# Antibody substitutions against the ATP synthase epsilon chain

Our target is the ATP synthase epsilon chain from Dermabacter: MSAMKVNFVSAEGSIWEGEAEYVSVFAIDGAMGIMAGMEPHLALLSEGPVVITEVGGAKHEFQVTGGFCSVDAEVVNVVADEVLTEEAAREAALARSTPSSELEGEAETD

Our starting binder is an antibody Fv, numbered sequentially along each chain: VH: EVQLVQSGAEVKKPGSSVKVSCKASGGSSRSSNNSWVRQAPGQGLEWMGGINLSYGNANYAQKFQGRVTITADESTSTAYMELSSLRSEDTAVYYCARKYHIGNRLFGSWGQGTLVTVSS VL: NFMLTQPHSVSESPGKTVTISCTRSSGIIRGQPVYWYQQRPGSAPTTVIYRGNQRPSGVPDRFSGSIDSSSNSASLTISGLKTEDEADYYCQSIDMEKVAKVFGGGTKLTVL

The two are predicted to dock like this:
């Protein structure tokens, strides 16, 4: 299994650092999977999940409010705007699965 | 709504240290990030650093590296900022701030501010 | 390293529209998170725009944010100005290389 070095950080400190076989992020144009051998790439992240699969298969799931992802030479840098608590992340994930047909008003949506 | 309550104003001598606390209440389990921002009299806002209470690693603005220590106690939802080797130009109001979600709604709170006066 | 440059002050009459600029000195502002804060005299700041054009609960829709890639700037627009809008306004973004928050110098809005 090919490994990548992952640095996942925010202005509020380092969130996760280690070796991963797969990283999933939610870019502005959709979900994006990252694995070894990928061409150099820069992606702007929208609000959504960041999922890191360690070498060996252990998964770490985070919810970010946006950020930036770069991939080059088997190094993945994820810079988050903000990272939610586990409780807030569960609520955000649940809210994301809510059908848009409910037409709910939100004061802070874009 | 998360409310942030900071420790009271302090008067300090040059060369000493100050430690300011910031406690979240009213839904504190939804807010794990904490930024520290200061404002000198008549000046703008200056970011000092931050911590994620759940992950425990702090990050510091380059200007304050070596003089600032940011820590947290997740169980009490309290963040701390300690600034050492105080100088008169460290006289400022120190604010903490956090962002959080309730469902799909994004909220943000600022503490009331803590005036630190450094006088000889 | 980059700076966010704001005009030092702006003024406008009640009912009118004002725009406060926030220009990034290096690197591209498009797609970067930009926040706007309001600070009334003697008070802590409050957030009026989160990333992009998102308003927190309780912030009136006459506050809006935008990005202009050609000038490499963000703008806060306040329409229907009210006297309670008189405050200092700060923009803030993130230096992704240094992983640091960067504030603009602030703009004093006077409503005459």
């Amino acid at each position: 299994m090919s490994a990548m070095k992952v640095n996942f950080v925010s202005a509020e400190g380092s969130i996760w650092e280690g070796e991963a076989e797969y990283v999933s992020v939610f870019a502005i144009d959709g979900a994006m999977g990252i694995m070894a051998g990928m061409e150099p790439h820069l992606a702007l992240l929208s609000e959504g999940p960041v999922v890191i699969t360690e070498v060996g298969g252990a998964k770490h799931e985070f919810q970010v409010t946006g950020g930036f992802c770069s991939v080059d030479a088997e190094v993945v840098n994820v810079v988050a705007d903000e990272v939610l608590t586990e409780e807030a992340a569960r609520e955000a994930a649940l809210a994301r699965s809510t059908p848009s047909s409910e037409l709910e008003g939100e004061a802070e949506t874009d | 709504e998360v409310q942030l309550v900071q420790s009271g104003a302090e008067v300090k001598k040059p060369g000493s240290s100050v430690k300011v606390s910031c406690k979240a209440s009213g839904g504190s389990s939804r807010s794990s990030n904490n930024s520290w921002v200061r404002q000198a009299p008549g000046q703008g806002l200056e970011w000092m650093g931050g911590i994620n209470l759940s992950y425990g690693n702090a990050n510091y603005a380059q200007k304050f590296q070596g003089r600032v220590t940011i820590t947290a106690d997740e169980s009490t939802s309290t963040a701390y900022m300690e600034l050492s080797s105080l100088r008169s130009e460290d006289t400022a109001v120190y604010y903490c701030a956090r962002k959080y979600h309730i469902g799909n709604r994004l909220f943000g709170s600022w503490g009331q501010g803590t005036l630190v006066t450094v006088s000889s | 390293n980059f700076m966010l440059t704001q005009p030092h002050s702006v003024s406008e009459s009640p009912g009118k529209t004002v725009t406060i600029s926030c220009t990034r000195s290096s690197g591209i502002i498009r797609g970067q998170p930009v926040y706007w804060y309001q600070q009334r005299p003697g008070s802590a700041p409050t957030t009026v725009i989160y990333r992009g054009n998102q308003r927190p609960s309780g912030v009136p829709d006459r506050f809006s944010g935008s990005i202009d890639s050609s000038s490499n700037s963000a703008s806060l627009t306040i329409s229907g100005l009210k006297t309670e809008d008189e405050a200092d306004y700060y923009c803030q973004s993130i230096d992704m290389e240094k992983v640091a928050k960067v504030f603009g110098g602030g703009t004093k809005l006077t409503v005459l």

Every structure and binding outcome here is a computer prediction, not a measurement.

## Trial 1: VH Y55R

We begin in CDR-H2, where VH Tyr55 rests against target Ile15 and Phe62. If Y55R is engineered into this binder, the target is predicted to find it an essentially unchanged partner, so the parent sequence, our best so far, stays. Arginine keeps the Ile15 contact and hydrogen-bonds to the backbone of target Ser14 and Ile15, which may make up for the lost ring.

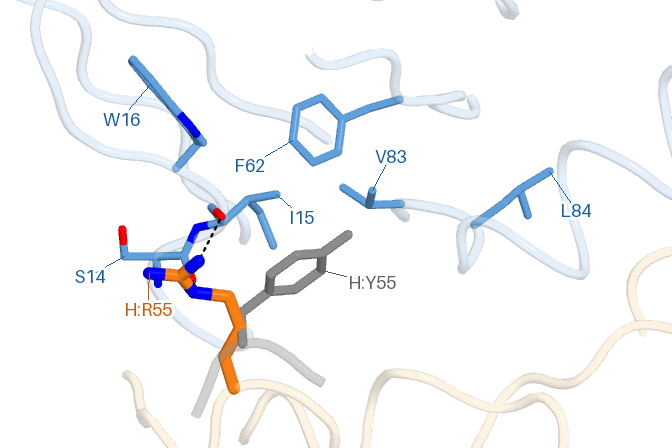
VH Y55R, with the old side chain gray, the new one orange, and target residues including Ser14, Ile15 and Phe62 blue. Here and below, any dashes link polar atoms that lie close in one sampled model; the text counts only contacts that most of the models share.

## Trial 2: VH Y55A

Now alanine replaces that same tyrosine, removing the ring that meets target Ile15 and Phe62. Assuming the binder acquires Y55A, the modelled complex is about as stable as before, and we keep tyrosine. Alanine only grazes target Ser14, so the ring apparently contributes little in this setting.

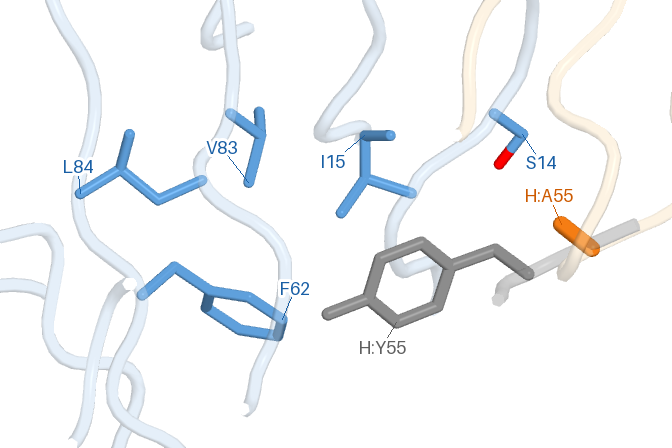
VH Y55A near target Ser14, Ile15 and Phe62.

## Trial 3: VH N57Y

Along the same loop, VH Asn57 brushes target Glu12, Gly13 and Ser14. For the binder carrying N57Y, predicted association is strongly disfavored relative to the parent sequence. No reliable binding arrangement emerges, so we have no new contacts to inspect. Perhaps the ring is too large to sit beside this stretch of the target.

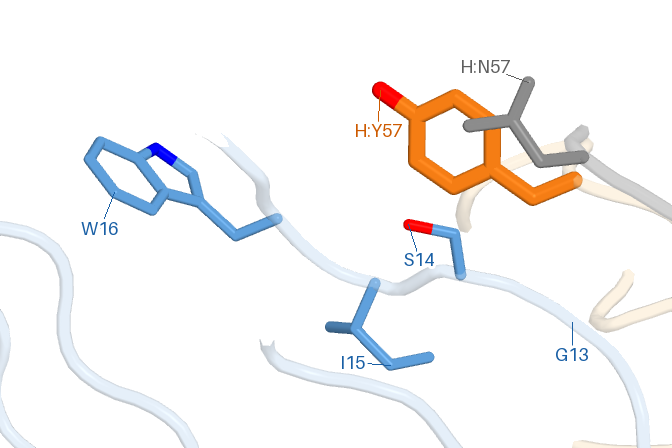
VH N57Y with target Gly13, Ser14, Ile15 and Trp16.

## Trial 4: VH N33Y

In CDR-H1, VH Asn33 lies against target Glu12 and hydrogen-bonds to target Glu82. If we introduce N33Y, the target is expected to find the binder a looser partner. The antibody docks differently, with the tyrosine against target Ile28. That suggests the original site has no room for the ring.

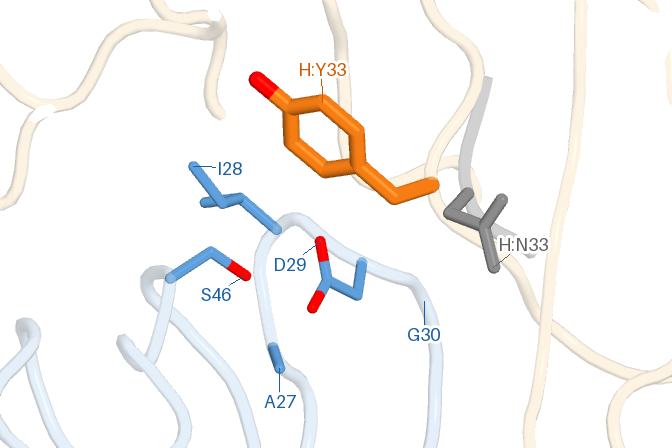
VH N33Y near target Ala27, Ile28 and Asp29, with the old binder superimposed on the new pose.

## Trial 5: VL P33S

Let's cross to CDR-L1, where VL Pro33 sits against Asp81 in a target loop. Assuming the binder acquires P33S, the complex is predicted to be more stable, and this becomes the parent sequence.

Serine itself hardly meets Asp81, but the binder shifts. VL Arg30 gains a salt bridge to target Asp81, and VL Tyr35 moves its hydrogen bond from there to target Glu82. VH Ser29 and Asn33 give up hydrogen bonds to target Thr85 and Glu82, respectively. Removing the rigid proline may let the loop settle better against these acidic residues.

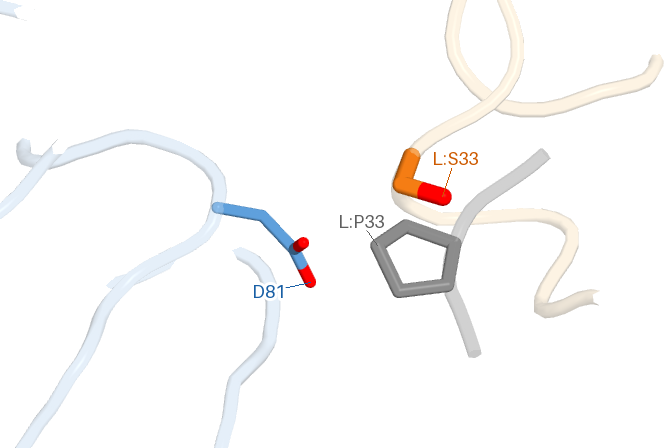
VL P33S beside target Asp81.

## Trial 6: VL I94P

VL Ile94, in CDR-L3, also leans on target Asp81. For the binder carrying I94P, computed association is heavily disfavored relative to the parent sequence. The antibody cannot be placed with confidence. Proline restricts the backbone and removes its amide hydrogen, so it may distort this loop.

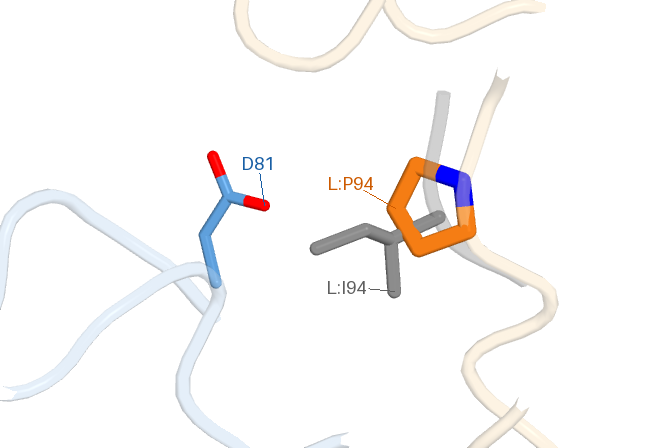
VL I94P with target Asp81.

## Trial 7: VH A58Y

Back in CDR-H2, VH Ala58 makes only glancing contact with target Gly13. If A58Y is built into this binder, the target is predicted to find it a looser partner. The new residue forms a backbone-to-backbone hydrogen bond with target Glu12, which doesn't explain the setback. The ring may add bulk without finding a useful surface.

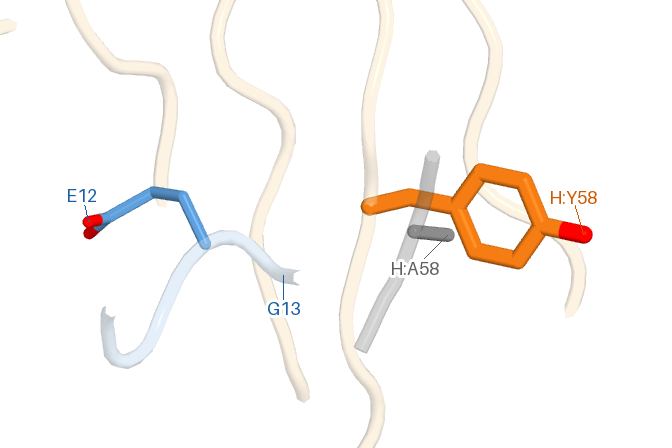
VH A58Y near target Glu12 and Gly13.

## Trial 8: VH N104F

In CDR-H3, VH Asn104 just reaches target Glu47. Assuming the binder acquires N104F, the modelled complex is more stable, and the substitution joins VL P33S in the parent sequence.

Phenylalanine nestles among target Glu47, Thr65, Leu84 and the helix residue Ala92. Elsewhere, VH Arg30 gains contact with target Glu87, and VL Lys101 with target Glu12. The likely benefit is that the ring buries nonpolar surface that a short, polar asparagine leaves uncovered.

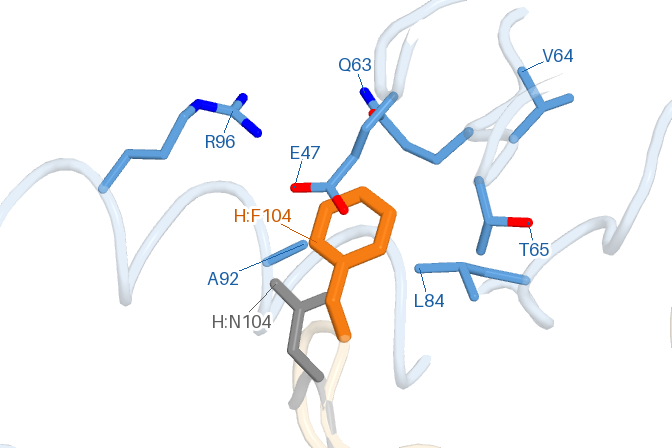
VH N104F with target Glu47, Thr65, Leu84 and Ala92.

## Trial 9: VH F104S

Now serine replaces VH Phe104, the ring lying among target Glu47, Thr65, Leu84 and Ala92. For the binder carrying F104S, predicted association is strongly disfavored relative to the parent sequence. Serine merely skims Glu47, and VL Gln32 loses its hydrogen bond to the backbone of target Thr65. Both small polar residues trail phenylalanine, which supports the idea that this patch rewards hydrophobic bulk.

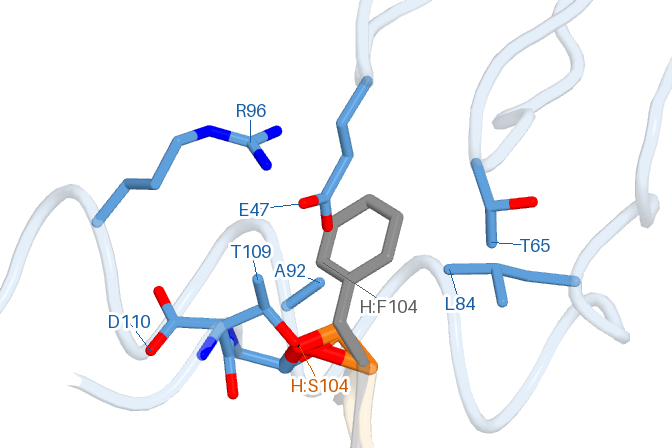
VH F104S with target Glu47, Thr65, Leu84 and Ala92.

## Trial 10: VH N33G

We return to VH Asn33, still resting on target Glu12, and remove its side chain. If N33G is engineered into this binder, the target is expected to find it a tighter partner. We carry it into the parent sequence.

Glycine scarcely contacts Glu12. VH Tyr55, however, gains a hydrogen bond to the backbone of target Leu84, and VL Arg30 meets target Leu44. In exchange, VH Ile51 loses its backbone hydrogen bond with target Glu12, and VH Lys99 its salt bridge with target Glu82. The freed space plausibly lets the surrounding loops seat better.

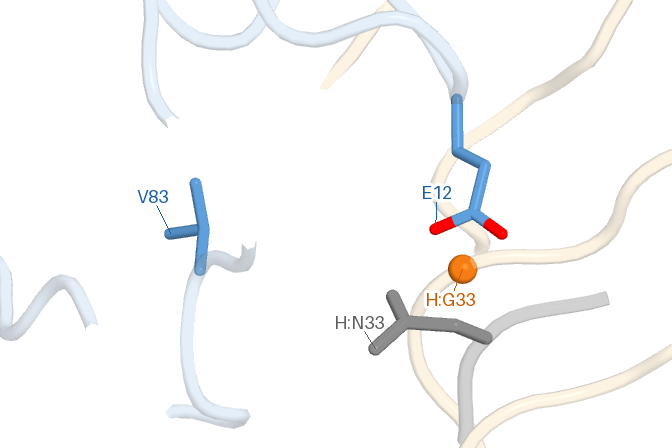
VH N33G near target Glu12 and Val83.

## Trial 11: VL Y35E

In CDR-L1, VL Tyr35 hydrogen-bonds to target Glu82. Assuming the binder acquires Y35E, the complex is computed to be less stable. The new carboxylate sits close to that of Glu82, so repulsion is the likely cause. VH Lys99 also switches its salt bridge from target Glu12 to Glu82.

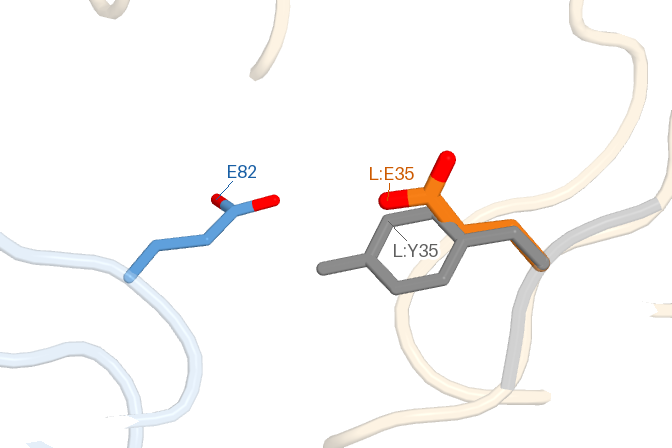
VL Y35E beside target Glu82, with the old binder superimposed on the new pose.

## Trial 12: VH G33K

What about lysine in place of VH Gly33, which lightly brushes target Glu12? For the binder carrying G33K, modelled association is sharply disfavored relative to the parent sequence. No dependable pose results, despite the opposite charge nearby. Glycine beats asparagine here, while tyrosine and lysine each lose to their parent sequence, so size seems to matter more than charge.

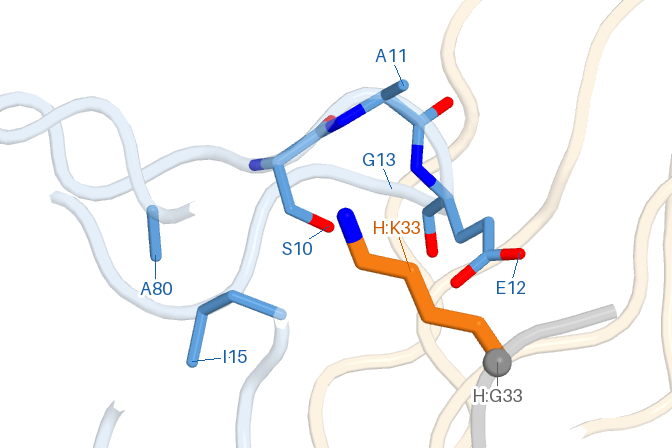
VH G33K overlaid on the earlier design's pose, near target Ala11, Glu12 and Gly13.

## Trial 13: VL I94K

Next, lysine replaces VL Ile94, which lies against target Asp81. If I94K goes into this binder, the target is predicted to find it a much looser partner. Lysine hydrogen-bonds to the backbone of Asp81 without forming a salt bridge, and VH Tyr55 loses contacts with target Val83, Thr85 and Glu86. Taken with proline, this suggests that isoleucine's branched, nonpolar shape helps seat the binder.

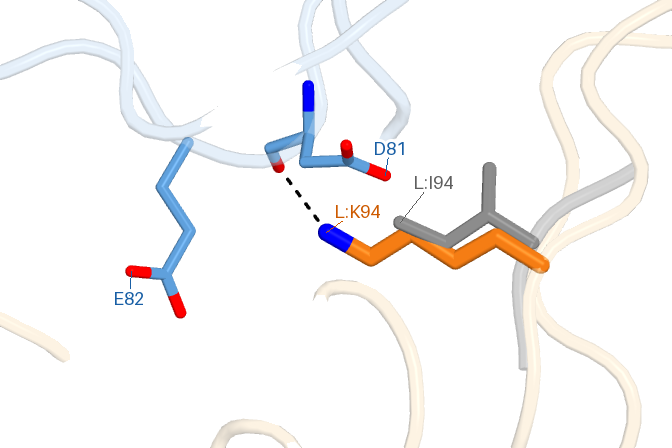
VL I94K near target Asp81 and Glu82.

## Trial 14: VL R51H

In CDR-L2, VL Arg51 rests on target Thr65 and forms a salt bridge with target Glu82. Assuming the binder acquires R51H, the complex is expected to be less stable. Histidine keeps the Thr65 contact but offers Glu82 only a hydrogen bond, and VH Tyr55 loses contacts along target Val83 to Thr85. Losing arginine's charge and reach probably matters, even though VH Lys99 now pairs with Glu82.

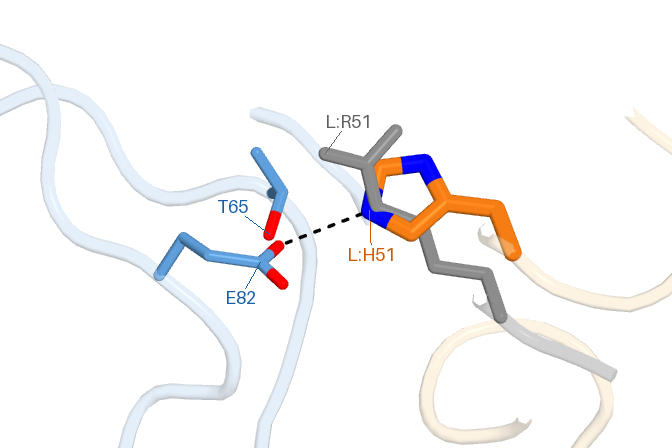
VL R51H with target Thr65 and Glu82.

## Trial 15: VH G56Y

VH Gly56, in CDR-H2, grazes target Ser14 and Ile15. For the binder carrying G56Y, predicted association is roughly on par with the parent sequence, which we keep. Tyrosine finds no consistent target contact, which may be why its bulk is tolerated. VH Asn57 gains contact with target Ser14, while VH Asn52 and Tyr55 shed some of theirs, so lost Tyr55 contacts need not mean a poorer design.

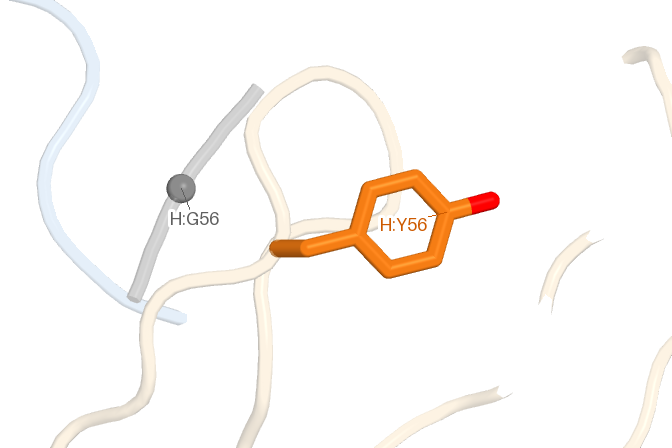
VH G56Y, with the old binder superimposed on the new pose and no target residue close enough to draw.

## VL P33S, VH N104F and VH N33G together

The best design in this series carries these three substitutions, and its predicted binding ranks far above that of the start.

Here is its sequence: VH: EVQLVQSGAEVKKPGSSVKVSCKASGGSSRSSGNSWVRQAPGQGLEWMGGINLSYGNANYAQKFQGRVTITADESTSTAYMELSSLRSEDTAVYYCARKYHIGFRLFGSWGQGTLVTVSS VL: NFMLTQPHSVSESPGKTVTISCTRSSGIIRGQSVYWYQQRPGSAPTTVIYRGNQRPSGVPDRFSGSIDSSSNSASLTISGLKTEDEADYYCQSIDMEKVAKVFGGGTKLTVL

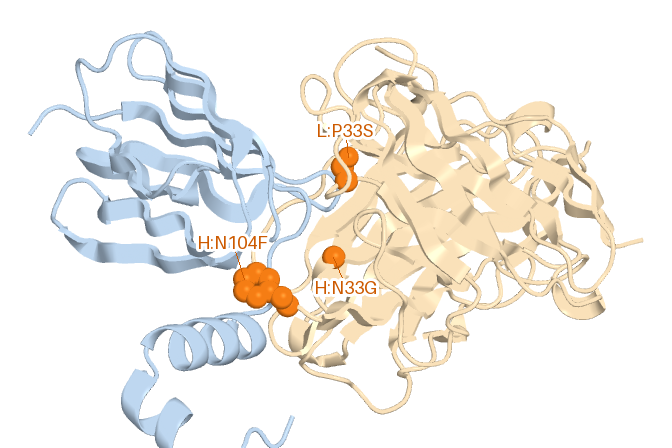
The whole final complex, with the target pale blue, the binder pale orange, and side chains that differ from the start as orange spheres.

So what does this target want? Its confidently modelled interface is rich in acidic residues, and the predictions favor well-placed positive charges and hydrogen-bond donors. Target Glu12 pairs with VH Lys99 and VL Lys101, and target Asp81 with VL Arg30. Target Glu82 takes VL Arg51, VL Tyr35 and VH His101, while Glu87 and Glu91 on the target helix take VH Arg30. Of these binder positions, only VL 35 and 51 are tested here.

The predictions also favor an aromatic ring at VH 104, isoleucine at VL 94, glycine at VH 33, and serine over proline at VL 33. VL Met96 and Val99 add nonpolar contact around target Val79, and the CDR-H2 asparagines hydrogen-bond to the target backbone between Ala11 and Ser14. VH Tyr55 makes broad contact in the final model, although it is replaceable in the starting design.

What should we avoid? The predictions disfavor large side chains at VH 33, tyrosine at VH 57 or 58, small polar residues at VH 104, a negative charge at VL 35, histidine at VL 51, and proline or lysine at VL 94. Even on this acidic surface, a positive charge appears to help only where its side chain fits.